# Nanobody mutations against a Desulfurococcaceae CRM domain-containing protein

Target sequence: MRKKERKVGEVLSEPARVRLGKNGINENVLNEIKRHLDEEKIIKVKVLKSLIKMGYEVNQVAEEVASALNAEIIDVRGHTFTLRSKPKRS

Starting nanobody: QVQLQESGGGLVQPGGSLRLSCAASGSTSTPALMGWYRQPPGKQREWVATIFKSGNPSYADSVKGRFAISRDNAKNTVYLQMNDLKPEDTAVYYCNAYVGPKSSWGQGTQVTVSS

Predicted structure:
């Protein structure tokens, strides 16, 4: 597979790469998101209604995941957020 | 390297409570996510609860409302308050610390809920 940086508009128009549901947010999910982010540089994550019914807020989830993975949030809309890899920095 | 030390397991009657603790040592940074997993007899390890550095927790459906996860970032320690324990909660409980992309696991502590 050829690696090519995807445009933000391309990612925003596609289905989410990863879905967060009733299984919660744990190490396995963070590793899955990280793997996609490392390979694709920009990915969309969907917060399923089952997680929202458990009391999660999409903005808060986006912030926590981005912080844990040292990634940038480039979009939050509806029940989705989109992350972009950051270069390593202090 | 991050090393994890669990404590607080034991034998308890149904309806009882236990508080698990897990201290992380050897770390130069606060783990982004800490949590608890468990392995019931004859079953695969399953997620129980996790908590972000911010204190924002997440729970498996089977324990929601009965278990409470918390952490003390100054001590790099995560806690699991387990209330209203049921025989189905019997398992080896494992601590996990995620300092992405690396994670560390504790050795496990046995929780047995039996009359």
């Amino acid at each position: 597979m050829r690696k090519k940086e995807r445009k933000v508009g391309e990612v925003l128009s596609e289905p989410a790469r990863v879905r967060l549901g009733k299984n919660g947010i744990n190490e396995n999910v963070l590793n899955e998101i990280k793997r996609h982010l490392d390979e694709e540089k920009i990915i969309k994550v969907k917060v399923l209604k089952s997680l929202i019914k458990m009391g999660y807020e999409v903005n808060q989830v986006a912030e926590e995941v981005a912080s844990a993975l040292n990634a940038e949030i480039i979009d939050v809309r509806g029940h989705t957020f989109t992350l972009r890899s950051k270069p390593k920095r202090s | 390297q991050v090393q994890l030390q669990e404590s607080g397991g034991g034998l308890v009657q149904p309806g009882g409570s236990l508080r698990l603790s897990c201290a992380a040592s050897g770390s130069t940074s606060t783990p982004a996510l800490m949590g608890w997993y468990r392995q019931p007899p004859g079953k695969q390890r399953e997620w129980v609860a996790t908590i972000f550095k911010s204190g924002n927790p997440s729970y498996a459906d089977s324990v929601k409302g009965r278990f409470a996860i918390s952490r003390d970032n100054a001590k790099n320690t995560v806690y699991l308050q387990m209330n209203d324990l049921k025989p189905e909660d019997t398992a080896v409980y494992y601590c996990n610390a995620y300092v992405g992309p690396k994670s560390s696991w504790g050795q496990g502590t046995q929780v047995t809920v039996s009359s």

The site on this CRM domain-containing protein combines a loop around Ile25 with helical surfaces bearing Glu27, Leu30, Glu64 and Leu69, and a loop residue, Tyr56. The nanobody meets it with all three CDRs and part of its framework. Numbering is sequential along each chain, not by an antibody scheme.

All structures and outcomes here are computed predictions, not assay results. Each round mutates the incumbent, the best nanobody so far, and is compared with it.

## Round 1: Ser58Ile/Tyr59Phe

The predicted effect is neutral, so the starting design stays. In CDR2, Ile58 trades serine's hydrogen bonds to the target's Ile25 backbone and Tyr56 for packing on those residues, plausibly an even exchange. Position 59 only grazes the target with either ring.

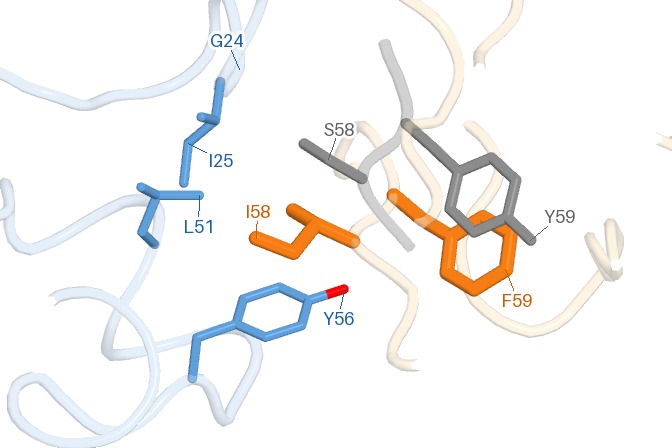
Ser58Ile/Tyr59Phe near target Ile25, Leu51 and Tyr56, with old side chains gray, new ones orange and target residues blue. Dashes in these pictures mark polar contacts in a single prediction; the description keeps to bonds found in a majority of the models.

## Round 2: Ser58Met/Gly100Glu

This pair brings a predicted gain and becomes the incumbent. Met58 gives up the same hydrogen bonds but packs more widely, against the target's Gly24, Ile25, Leu51 and Tyr56. In CDR3, where glycine made no lasting contact, Glu100 forms a salt bridge with target Lys34 and touches Leu69. Either mutation could be responsible.

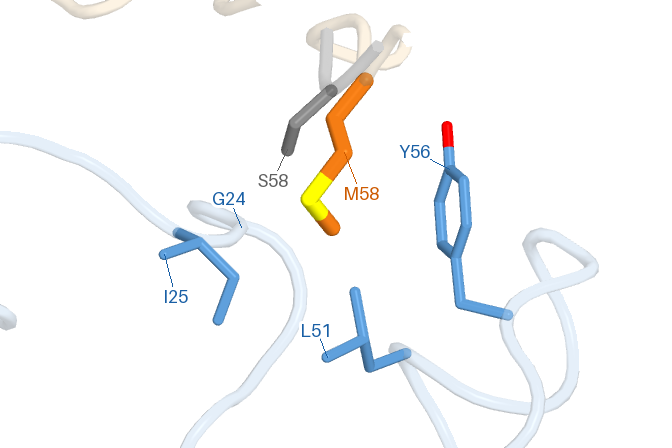
Ser58Met beside target Gly24, Ile25, Leu51 and Tyr56.

## Round 3: Pro57Thr

The predicted effect is positive, and Thr57 is carried forward. Both proline and threonine merely brush target Tyr56 from this CDR2 position, so the contacts do not explain the gain.

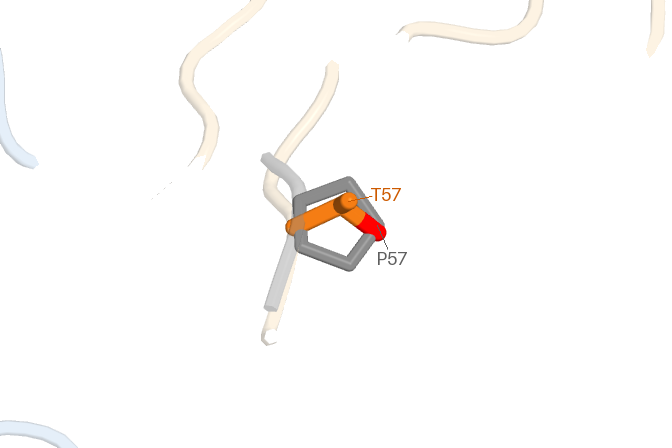
Pro57Thr, with no target residue near enough to draw.

## Round 4: Phe52Asp/Tyr59Glu

A large predicted loss follows, and the variant cannot be placed confidently on the target. In the incumbent's CDR2, Phe52 rests on target Ile25 and Glu64, while the Tyr59 backbone hydrogen-bonds to target Tyr56. Replacing both rings with acids may cost packing and introduce repulsion from Glu64.

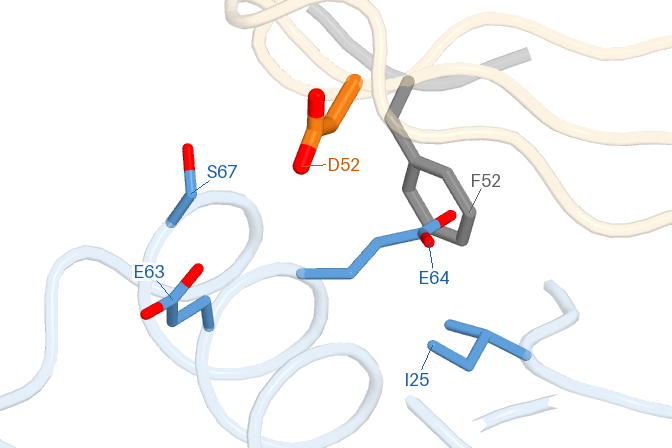
Phe52Asp with target Ile25, Glu63, Glu64 and Ser67.

## Round 5: Leu33Arg

The predicted effect is negative. Leu33 in CDR1 packs against target Leu30, whereas arginine, in a different pose, makes a salt bridge with target Glu64 and a hydrogen bond to Tyr56. These polar contacts apparently do not repay the loss of the original fit.

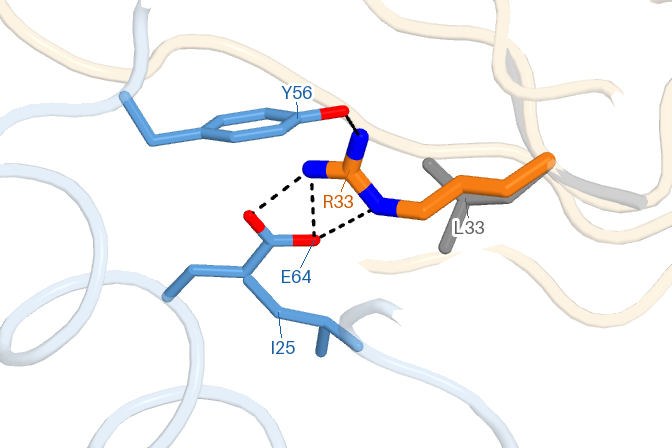
Leu33Arg near target Ile25, Tyr56 and Glu64, with the old binder laid onto the new pose.

## Round 6: Ala32Lys/Thr50Val

Together these give a large predicted loss. Lys32 in CDR1 keeps alanine's contact with target Ala68 and adds a hydrogen bond to the Ser67 backbone. Val50 in CDR2 resembles threonine in shape but lacks the hydroxyl that bonds to the target's Ile25 backbone. That missing bond is a plausible cause, though neither mutation is tested alone.

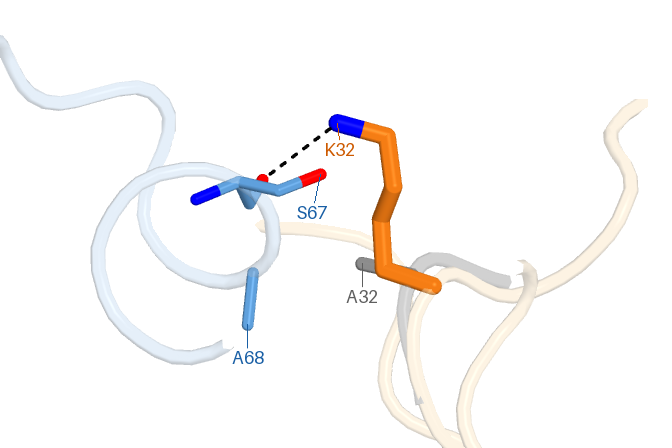
Ala32Lys beside target Ser67 and Ala68.

## Round 7: Pro101Leu/Ser103Ile

This CDR3 pair comes out as a predicted loss. Leu101 packs on target Lys34, which proline scarcely reached, and on Leu69, but the binder's Glu100 loses its salt bridge and its Leu69 contact. Ile103 touches target Glu27 without serine's hydrogen bond. The added packing seems a poor substitute for those polar links.

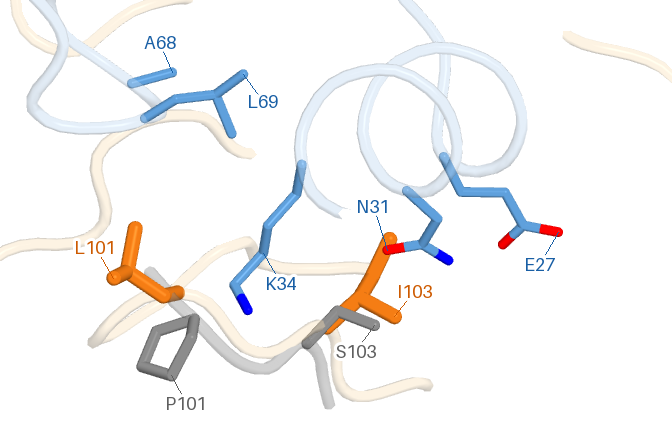
Pro101Leu/Ser103Ile near target Glu27, Lys34 and Leu69.

## Round 8: Leu33Phe

The predicted effect is strongly negative. Phenylalanine retains leucine's contact with target Leu30 and also reaches Ala68, yet the binder's Thr50 loses its bond to the target's Ile25 backbone. The rigid ring may be too bulky to let its neighbours seat properly.

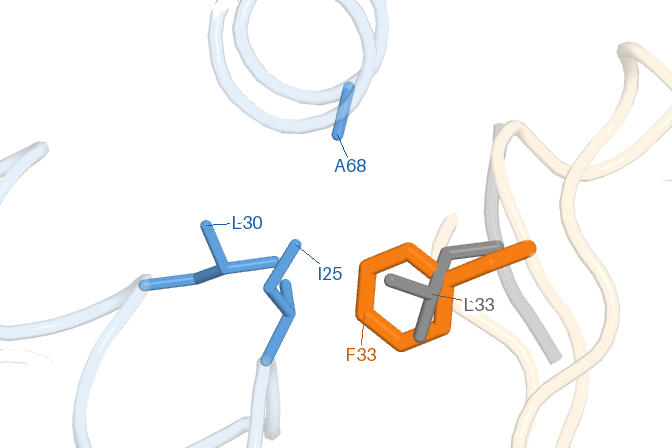
Leu33Phe among target Ile25, Leu30 and Ala68.

## Round 9: Phe52His/Met58Asn

The outcome is a large predicted loss, with no reliable pose. Phe52 and Met58 both pack against target Ile25 in the incumbent, and making both polar probably weakens the hydrophobic centre of the interface. Their separate effects are unknown.

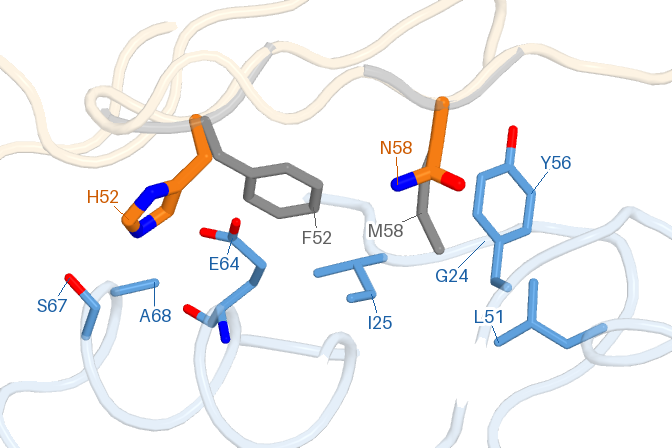
Phe52His/Met58Asn laid onto the earlier design's pose, near target Ile25, Leu51, Tyr56 and Glu64.

## Round 10: Met58Trp

Tryptophan produces a large predicted loss. It touches the same target residues as methionine, but the surroundings shift. Some contacts appear, while framework Tyr37 and Trp47 lose target Asn26 and Gly24 respectively, and Tyr59 loses its backbone bond to target Tyr56. The patch probably accommodates a flexible chain better than a broad ring.

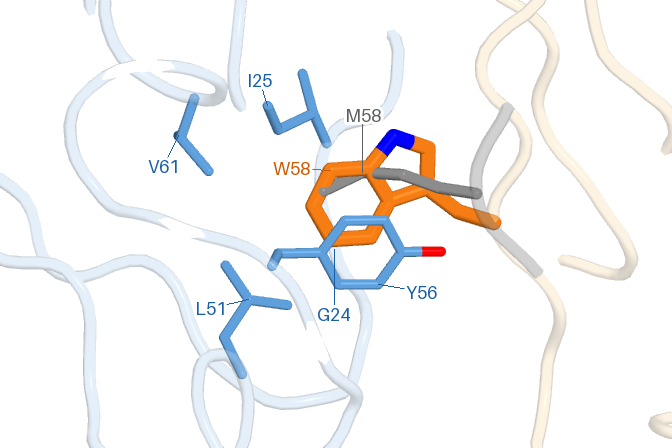
Met58Trp against target Gly24, Ile25, Leu51, Tyr56 and Val61.

## Round 11: Glu100Gly/Ser103Pro

Here the predicted effect is negative. Returning to glycine removes the salt bridge to target Lys34 and the packing on Leu69, while Pro103 touches target Glu27 but cannot donate a hydrogen bond. As in round 7, both polar links vanish together, so neither can be singled out.

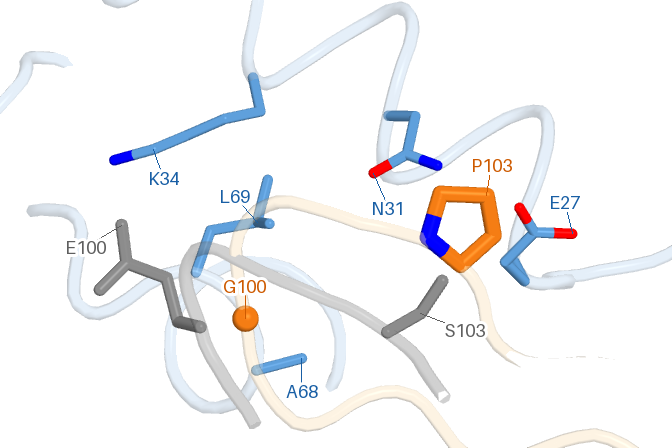
Glu100Gly/Ser103Pro near target Glu27, Asn31, Lys34 and Leu69.

## Round 12: Ser103Asp

A predicted loss results. Aspartate replaces serine's hydrogen bond to target Glu27 with a nearby negative charge, which likely repels it. Every substitution at 103 so far has removed this bond and accompanied a loss.

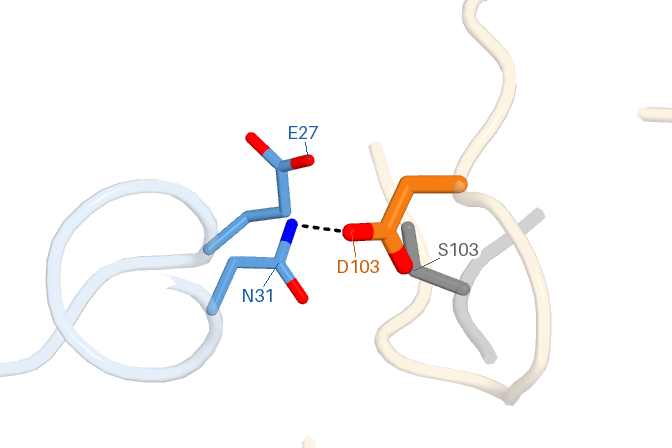
Ser103Asp beside target Glu27 and Asn31.

## Round 13: Ser54His

Histidine's predicted effect is negative. Ser54 in CDR2 hydrogen-bonds to target Glu64, whereas His54 holds no steady contact. The short hydroxyl side chain seems better placed to meet the acid.

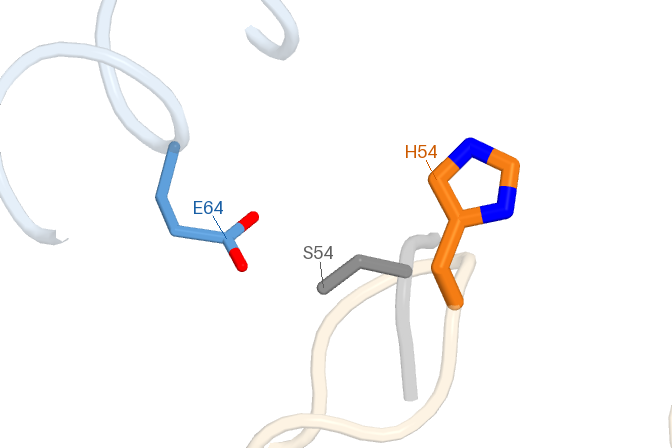
Ser54His near target Glu64.

## Round 14: Leu33Met

This mutation yields a predicted gain and joins the incumbent. Methionine preserves the contact with target Leu30 and extends to Ile25 and Asn26. Uncharged and flexible, it may fill space that suits neither arginine's charge nor phenylalanine's ring.

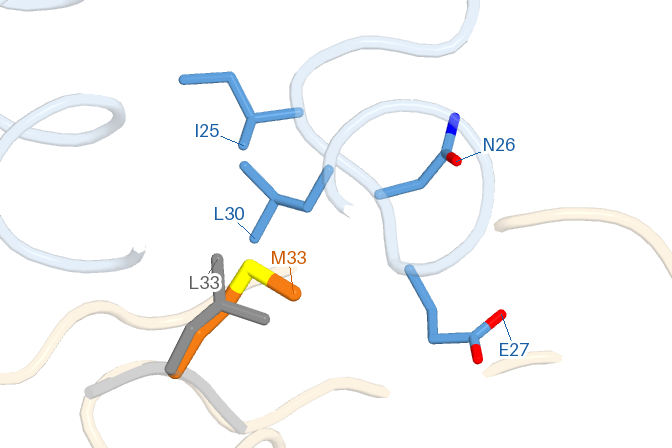
Leu33Met beside target Ile25, Asn26, Glu27 and Leu30.

## Round 15: Phe52Tyr/Thr57Tyr

The pair incurs a large predicted loss. Tyr52 packs on target Ile25 and Glu64 as phenylalanine did, and Tyr57 remains peripheral. However, Thr50 again loses its bond to the target backbone, and the binder's Trp47 and Met58 lose some packing on the Ile25 loop. Either substitution might disturb the seating of CDR2.

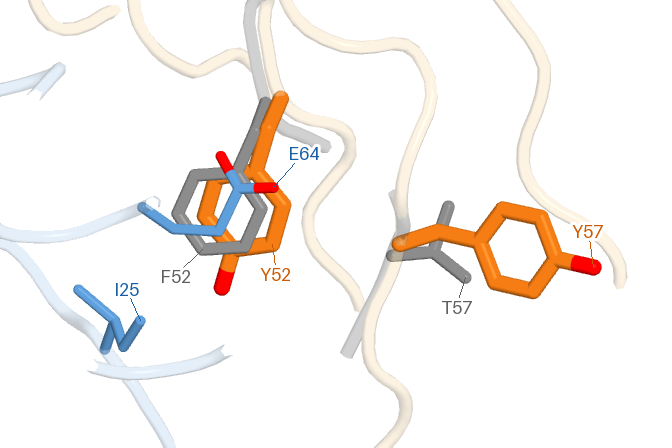
Phe52Tyr/Thr57Tyr with target Ile25 and Glu64.

## Round 16: Asn56Trp/Tyr98Phe

The predicted effect is positive, and both mutations are kept. In CDR2, Trp56 exchanges asparagine's hydrogen bond to target Glu64 for broad packing on the target's Tyr56, Gln60, Val61 and Glu64. In CDR3, Phe98 gives up a hydrogen bond to target Asn31, keeps Leu30 and Leu69, and adds contact with Lys34. More buried surface could explain the gain, but the credit cannot be divided.

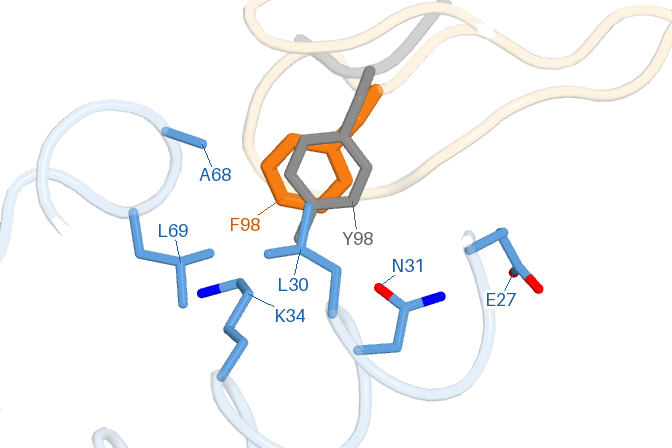
Tyr98Phe near target Leu30, Asn31, Lys34 and Leu69.

## The resulting nanobody

The best design carries Leu33Met/Asn56Trp/Pro57Thr/Ser58Met/Tyr98Phe/Gly100Glu. It shows a large predicted gain over the start, with a confidently modelled interface.

Final sequence: QVQLQESGGGLVQPGGSLRLSCAASGSTSTPAMMGWYRQPPGKQREWVATIFKSGWTMYADSVKGRFAISRDNAKNTVYLQMNDLKPEDTAVYYCNAFVEPKSSWGQGTQVTVSS

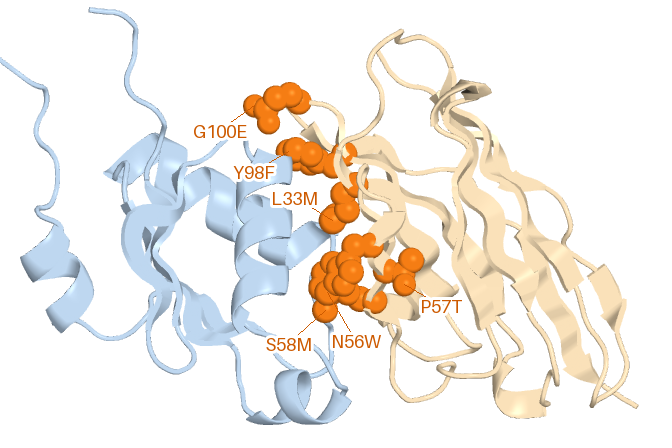
The final complex, with the target pale blue, the binder pale orange and side chains that differ from the start as orange spheres.

## What this target wants

The predictions favor hydrophobic side chains of well-matched size. Flexible methionines suit binder position 33, against target Leu30, and position 58, against Ile25, Leu51 and Tyr56. The best design places aromatic rings at 52 by target Ile25, at 56 by Val61 and at 98 by Leu30 and Leu69, although none is varied alone. Framework Tyr37 and Trp47 hold the target's Asn23 to Glu27 stretch.

The favored polar contacts are small hydroxyl side chains: Thr50 to the target's Ile25 backbone, Ser54 to Glu64 and Ser103 to Glu27. An acid at binder position 100 pairs with target Lys34. Threonine is preferred to proline at 57, for unclear reasons.

The predictions argue against bulky rings at 33 or 58, arginine at 33, histidine at 54 and acid beside target Glu27. Every pair that replaces Phe52 also fares badly. Extra contacts are no guarantee of a predicted gain, especially when the Thr50 bond to the target backbone disappears.